The target was a C_GCAxxG_C_C family protein from unclassified Theionarchaea, or possibly one domain of it.

Target sequence: MDASEYSESGYNCAESVLLGLSDFLNEPCDCIPRIATGFGGGMKTGSVCGAVSGAVIAIGLHYGRKTAQDTEKRDLCYERVQEFLSAFKREHQTIICRDLLGVDITTEEGRTQYKKGNLHKKCESCVATAFRIARTLLAAE

Starting nanobody: QVQLVESGGGLVQAGGSLRLSCAASGSISKYFAIGWYRQAPGKQRELVAAIILSGSILYADSVKGRFTLSRDNAKNTVYLQMNSLKPEDTAVYYCNVDDGKEYWGQGTQVTVSS

Folding the sequences together gives this model.
């Protein structure tokens, strides 16, 4: 299932991206999607976009290291994350939720403007972008 | 708009070689990704090889050591050198570009006979 389908099912942006990429990788883990839940809403502070966080977690599942001595895996994982972030910023200019939406979702006024402005469509765009970019980086088996 | 023109497919015996080319209408050094996917009958389209923005080259495990992806930025062209071909490599090969939107070539048939 694609990340957009998970988002339509009621998962947050981070969970949706992680679930979609986990399906693509065929790497089951009881920890998915729950390790991503806390990243929704920019960790509920409007900070780093949840779609970005979910993608970074998935990159870590594939490229990440299991021990501190494996500095080669660490550095490769860092490189893939930087490639992802650079590509995401080329399309969306920022990774910060407040900047992406133009509102501060931690305030009542910002939440009202989010609803009135249909800013969920921007979130959906970020989910689709994060999923597409990360899937390419993860496509090597 | 990115236009992609593929060439170099055909029929070859197992163990043989082919070289695919994809000429792009834009500067290939600026794309997030440019490379090749393939689709065998009854199967899903899968990545073969891609050059990403950093210059890193990604290969599917099934082709590592046999296929080599390269580029000529002056000609805006990527090449897929396919050596030690197997019947399992039989597919339509598609050039693919990701520059915020995906673009696909028309496809070129590669058939590897036993």
């Amino acid at each position: 299932m694609d990340a957009s389908e998970y988002s339509e099912s009621g998962y947050n942006c981070a969970e949706s991206v992680l679930l979609g990429l986990s399906d693509f990788l065929n790497e089951p883990c009881d920890c998915i999607p729950r390790i991503a839940t806390g990243f929704g809403g920019g960790m509920k502070t409007g900070s780093v976009c949840g779609a970005v966080s979910g993608a970074v977690i998935a990159i870590g599942l594939h490229y990440g290291r299991k021990t501190a001595q494996d500095t080669e895996k660490r550095d490769l994982c860092y490189e893939r994350v930087q490639e992802f972030l650079s590509a995401f910023k080329r399309e969306h200019q920022t990774i910060i939720c407040r900047d992406l939406l133009g509102v501060d979702i931690t305030t009542e006024e910002g939440r009202t403007q989010y609803k009135k402005g249909n800013l969920h469509k921007k979130c959906e765009s970020c989910v689709a972008t994060a999923f597409r970019i990360a899937r390419t980086l993860l496509a090597a088996e | 708009q990115v236009q992609l023109v593929e060439s170099g497919g055909g029929l070859v015996q197992a163990g043989g070689s082919l070289r695919l080319s994809c000429a792009a209408s834009g500067s290939i050094s600026k794309y997030f990704a440019i490379g090749w996917y393939r689709q065998a009958p009854g199967k899903q389209r899968e990545l073969v090889a891609a050059i990403i923005l950093s210059g890193s080259i990604l290969y599917a495990d099934s082709v590592k050591g046999r296929f080599t992806l390269s580029r000529d930025n002056a000609k805006n062209t990527v090449y897929l050198q396919m050596n030690s071909l197997k019947p399992e490599d039989t597919a339509v090969y598609y050039c693919n570009v990701d520059d915020g939107k995906e673009y696909w070539g028309q496809g070129t048939q590669v058939t590897v006979s036993s």

The site spanned two helical stretches of the target and its C-terminal tail. Ala87, Ile133, Thr136 and Leu137 offered a largely nonpolar surface, accompanied by the charged Arg80, Glu83, Arg90, Glu91, Arg132 and Glu141. Every structure and outcome here came from computation, not experiment. Each variant was built on the best design so far, the incumbent, and compared with it.

The first variant made the change E102H in the binder's CDR3, where Glu102 lay against target Arg132. It underperformed the starting design in silico and could not be placed reliably on the target. Losing a negative charge beside an arginine was a plausible cause.

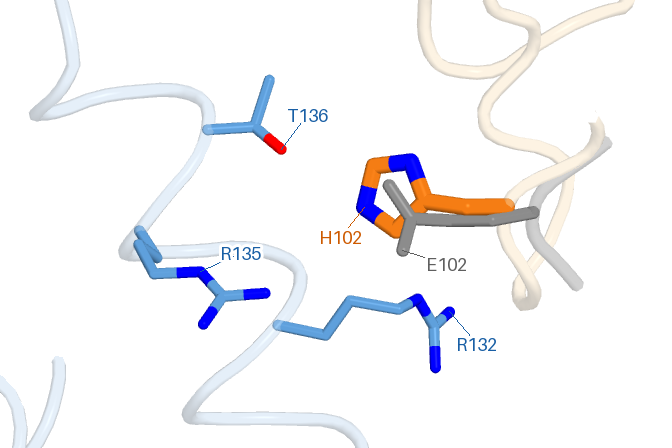
E102H overlaid on the earlier pose near target Arg132 and Arg135, with the old side chain gray, the new one orange and target residues blue. Each close-up shows one of several predicted models, with close polar atoms joined by dashes; the discussion ignores those that don't recur across predictions.

In CDR1, K30D reversed the charge of Lys30, whose backbone hydrogen-bonded to target Arg90. This variant outperformed the incumbent in silico and replaced it. Asp30 kept the backbone bond, binder Leu47 gained contact with target Ala140, and binder Asp99 lost its salt bridge to Arg90. An acid probably suited the arginine's neighborhood better than another positive charge.

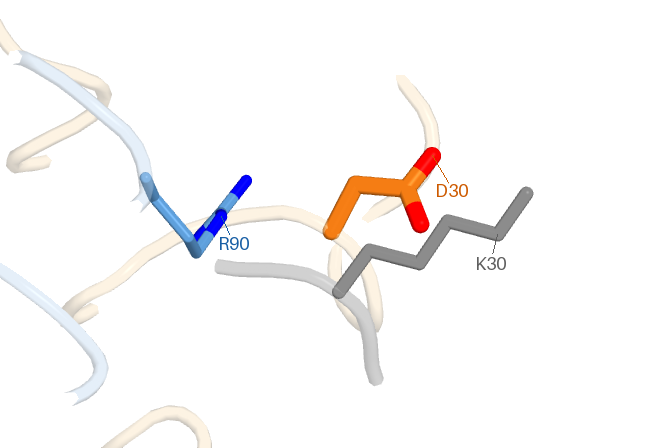
K30D beside target Arg90.

Next, I52L and E102I altered Ile52 in CDR2, which touched target Glu83, and Glu102, which now met target Arg132 and formed a salt bridge with Arg135. The pair underperformed badly in silico. No dependable pose emerged, so the removed charge and the shifted side-chain branch both remained suspects.

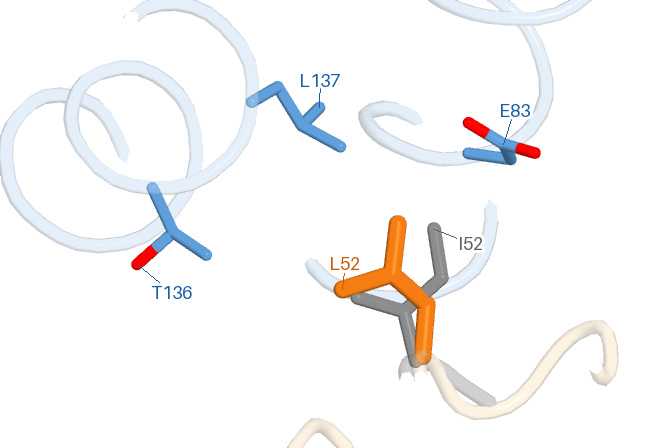
I52L overlaid on the earlier pose near target Glu83, Thr136 and Leu137.

L58Y came with G100D. Leu58 in CDR2 rested on target Leu137 and Ala140, while Gly100 in CDR3 made a backbone hydrogen bond to target Arg132. In silico, the variant underperformed by a wide margin. Its placement was uncertain, but either larger side chain might have crowded the interface.

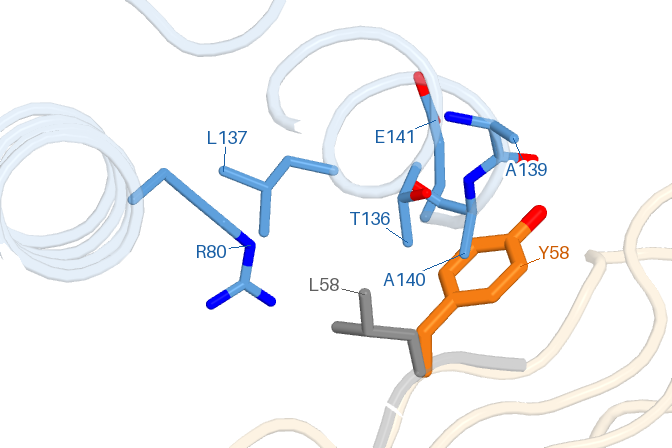
L58Y overlaid on the earlier pose near target Leu137 and Ala140.

F32I changed the CDR1 phenylalanine that nestled among target Ala87, Ile133, Thr136 and Leu137. This single change underperformed severely in silico, leaving no trustworthy pose. Isoleucine is also hydrophobic, so the patch probably needed the reach and flat face of the ring.

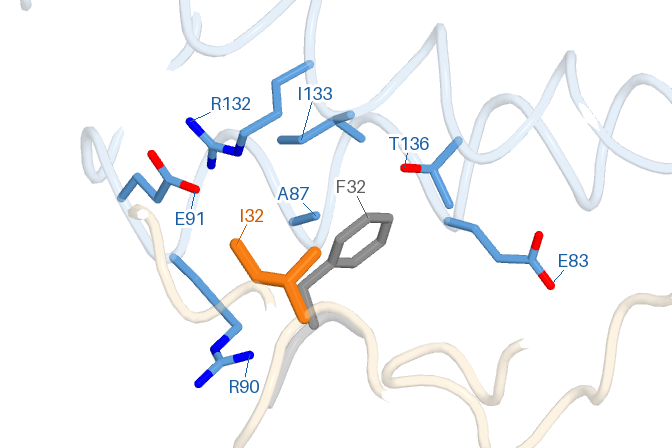
F32I overlaid on the earlier pose among target Ala87, Ile133 and Thr136.

Y31Q and L53R both involved target Arg90, which binder Tyr31 grazed and binder Leu53 pressed against. Together they greatly underperformed in silico. The binding geometry was unresolved; repulsion between the new arginine and Arg90 was plausible, although the lost tyrosine ring could also have mattered.

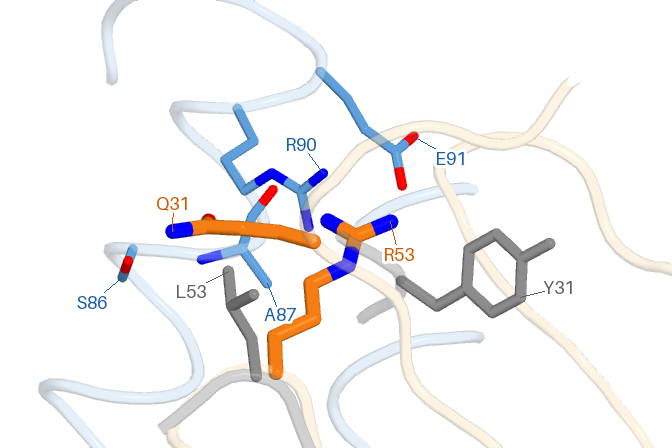
L53R and Y31Q overlaid on the earlier pose near target Ser86 and Arg90.

D30Y and L58R replaced Asp30, with its backbone bond to target Arg90, and Leu58, which sat on target Leu137 and Ala140. The result was roughly a tie in silico, and the incumbent stayed. In a shifted pose, Tyr30 leaned on Arg90. Arg58 formed a salt bridge with target Glu141 and hydrogen bonds to target Tyr63 and the backbone of Leu137 and Ala139, but also approached the like-charged Arg80. Binder Leu47 and Ile52 lost packing, so gains and losses may have cancelled.

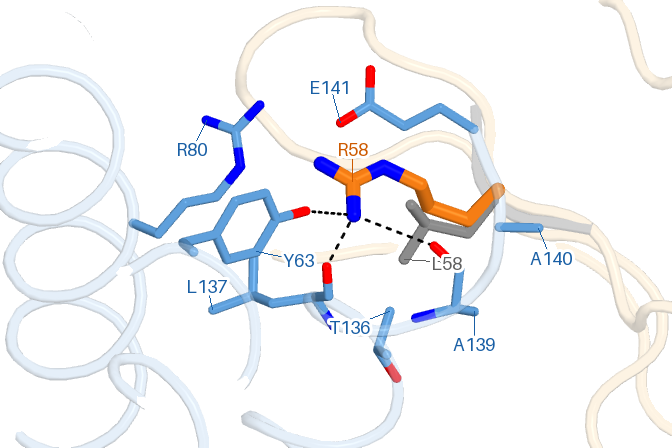
L58R near target Tyr63, Arg80 and Glu141, with the old binder overlaid on the new pose.

S54H and E102D altered Ser54 in CDR2, hydrogen-bonded to target Glu83, and Glu102, the partner of target Arg132 and Arg135. The combination underperformed heavily in silico and gave no reliable complex. Histidine may have been too bulky, or aspartate too short despite keeping the charge.

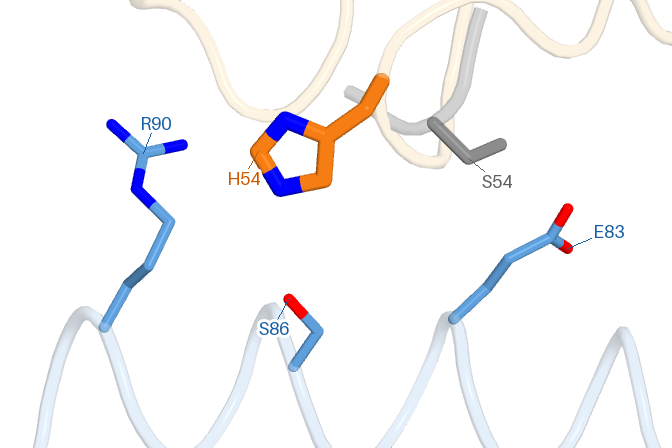
S54H overlaid on the earlier pose near target Glu83 and Ser86.

S56R replaced a CDR2 serine that hydrogen-bonded to target Glu79 and Glu83. It outperformed the incumbent in silico by a large margin and was carried forward with K30D. Arg56 formed a salt bridge with Glu83 and lay along target Arg80 despite their like charges, while binder Leu58 traded target Leu137 for Glu141. The new charge pair was the likeliest source of the gain.

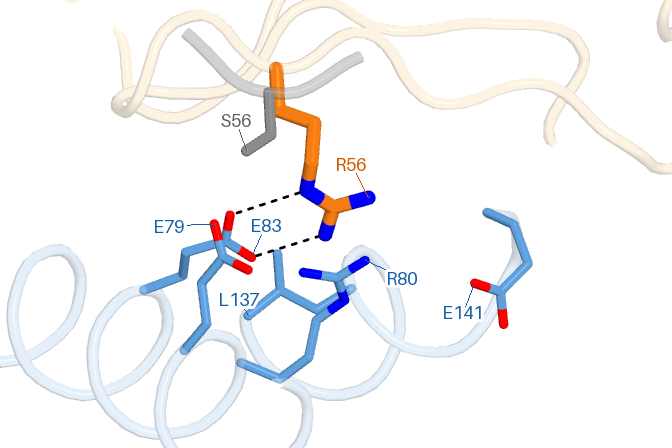
S56R among target Glu79, Arg80 and Glu83.

I52L was then paired with Y59I. Binder Ile52 contacted target Glu83 and Leu137, and binder Tyr59 shared a backbone-to-backbone hydrogen bond with target Glu141. In silico, this variant underperformed. Leu52 only brushed the target, and Ile59 lacked the backbone bond and scarcely reached target Ala140. Either change could have loosened the fit of CDR2.

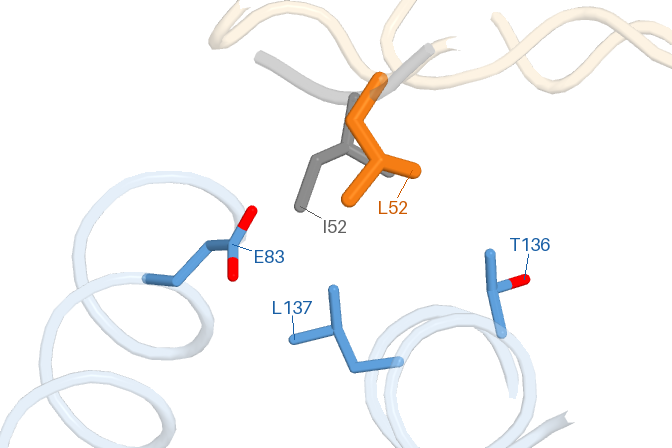
I52L beside target Glu83, Thr136 and Leu137.

L58W and G100A enlarged Leu58, now against target Thr136, Ala140 and Glu141, and Gly100, still bonded through its backbone to target Arg132. They underperformed sharply in silico. Without a credible pose, an oversized ring could not be distinguished from a constrained CDR3 as the cause.

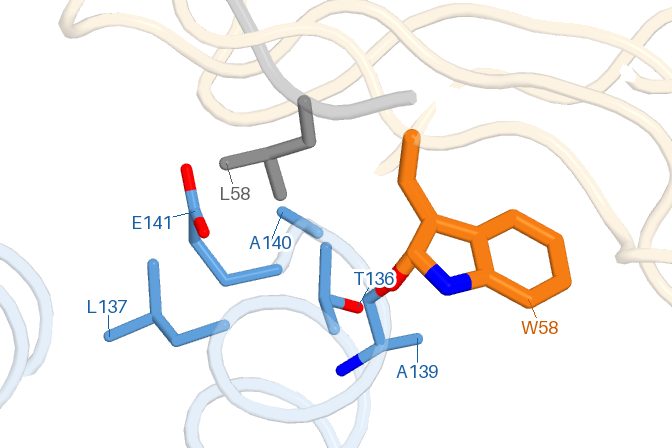
L58W near target Thr136, Ala140 and Glu141.

F32L and I57K changed Phe32, seated on the target's nonpolar patch, and Ile57, which skimmed target Glu141. This pair greatly underperformed the incumbent in silico. Leu32 kept target Ala87 and Ile133 but exchanged Thr136 and Leu137 for Arg90 and Glu91, while Lys57 found no steady partner. Poorer coverage of the patch would fit the F32I result, though the lysine might have contributed.

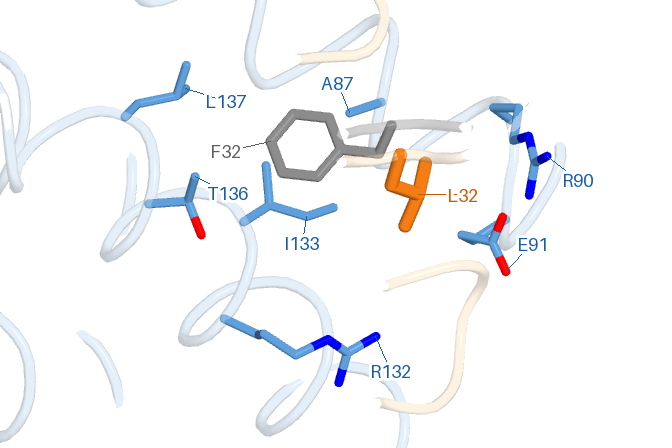
F32L among target Ala87, Ile133, Thr136 and Leu137.

G100P put proline in place of the CDR3 glycine whose backbone engaged target Arg132. The variant underperformed in silico. Pro100 preserved that hydrogen bond and added contact with target Glu91, but binder Asp30 lost its backbone bond to target Arg90. The rigid ring may have disturbed how the neighboring loop sat.

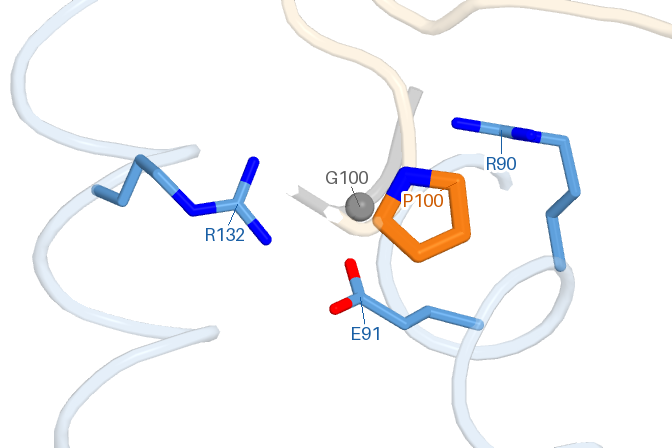
G100P beside target Arg90, Glu91 and Arg132.

E102H was tried on the current incumbent, where Glu102 still lay against target Arg132. Here it underperformed in silico by a large margin, with no settled pose. The repeat suggested that this basic edge of the target preferred glutamate even when no salt bridge was evident.

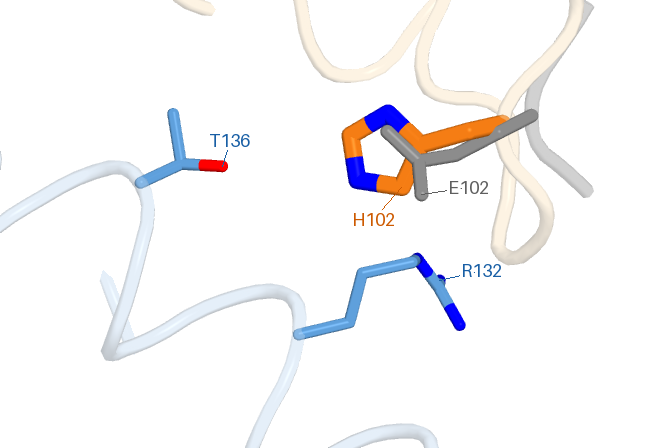
E102H overlaid on the earlier pose near target Arg132 and Thr136.

A33Y and I52S enlarged binder Ala33, in marginal contact with target Thr136, and shrank binder Ile52, which rested on target Glu83 and Leu137. In silico they underperformed severely, and no position on the target was convincing. Crowding by tyrosine or lost nonpolar packing could have been responsible.

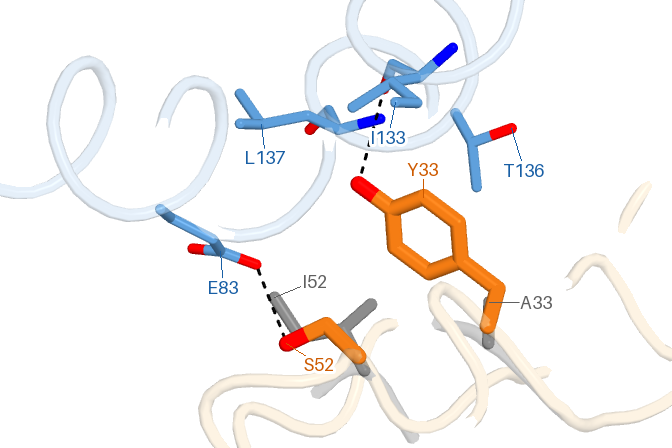
A33Y and I52S near target Glu83, Thr136 and Leu137.

Another variant combined L58W with D98H. Leu58 met target Thr136 and the tail, while Asp98 in CDR3 formed a salt bridge with target Arg132, close to the like-charged Glu91. It underperformed heavily in silico and lacked a dependable pose. Removing the salt bridge was one possible cause, and the bulk of tryptophan another.

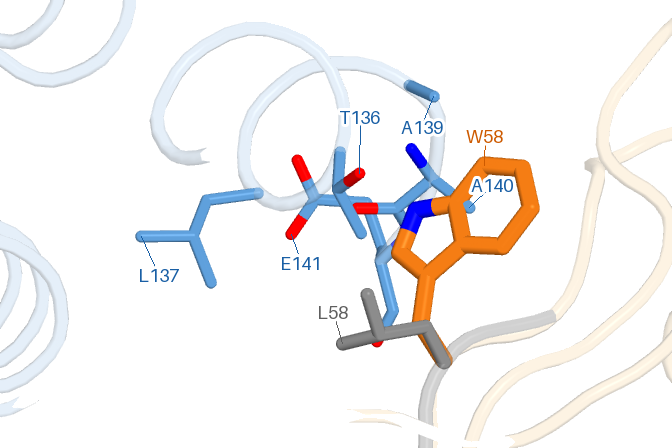
L58W overlaid on the earlier pose near target Thr136, Ala140 and Glu141.

Y31F and K101E removed the hydroxyl from binder Tyr31, which grazed target Arg90, and reversed the charge of binder Lys101, which had no steady target contact. The pair outperformed the incumbent in silico, and both changes were kept. Phe31 still only grazed Arg90 and Glu101 found no partner, while binder Ser54 lost its hydrogen bond to target Glu83 and binder Lys64 its contact with target Glu141. The contacts did not explain the gain.

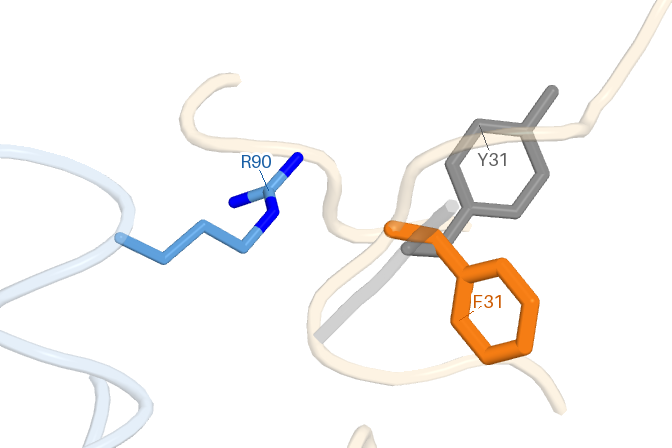
Y31F beside target Arg90.

The best design overall carried K30D, Y31F, S56R and K101E. It far outperformed the start in silico, with a confidently predicted interface.

Final sequence: QVQLVESGGGLVQAGGSLRLSCAASGSISDFFAIGWYRQAPGKQRELVAAIILSGRILYADSVKGRFTLSRDNAKNTVYLQMNSLKPEDTAVYYCNVDDGEEYWGQGTQVTVSS

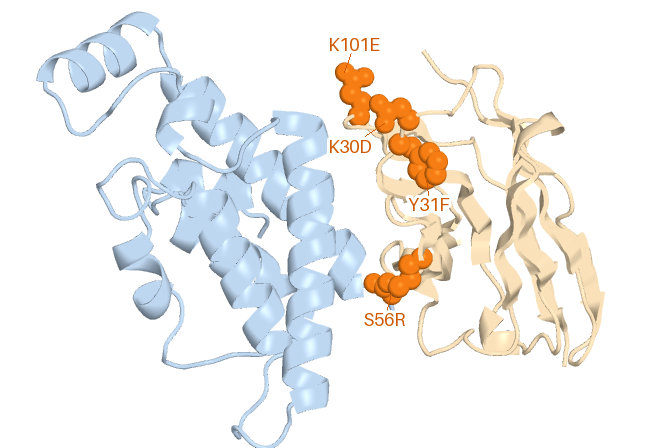
The final complex, with the target pale blue, the binder pale orange and side chains that differ from the start as orange spheres.

The predictions favored a nonpolar center flanked by matched charges. At the center, binder Phe32 covered target Ala87, Ile133, Thr136 and Leu137 with its aromatic ring, supported by the binder's aliphatic Leu47, Ile52, Leu53 and Leu58. Around it, the favored binder offered arginine at 56 to target Glu83, aspartate at 30 to target Arg90 (a salt bridge in the final model), and Asp98 and Glu102 to target Arg132. Backbone hydrogen bonds from binder Tyr59, Asp99 and Gly100 completed the interface.

The clearest things to avoid, from single changes, were trading the ring at binder position 32 for isoleucine, putting histidine at 102, and putting proline at 100. The predictions also disfavored aromatics at 58, arginine at 53 and replacements for Ile52 or Asp98, but those warnings were less certain because each change came with another.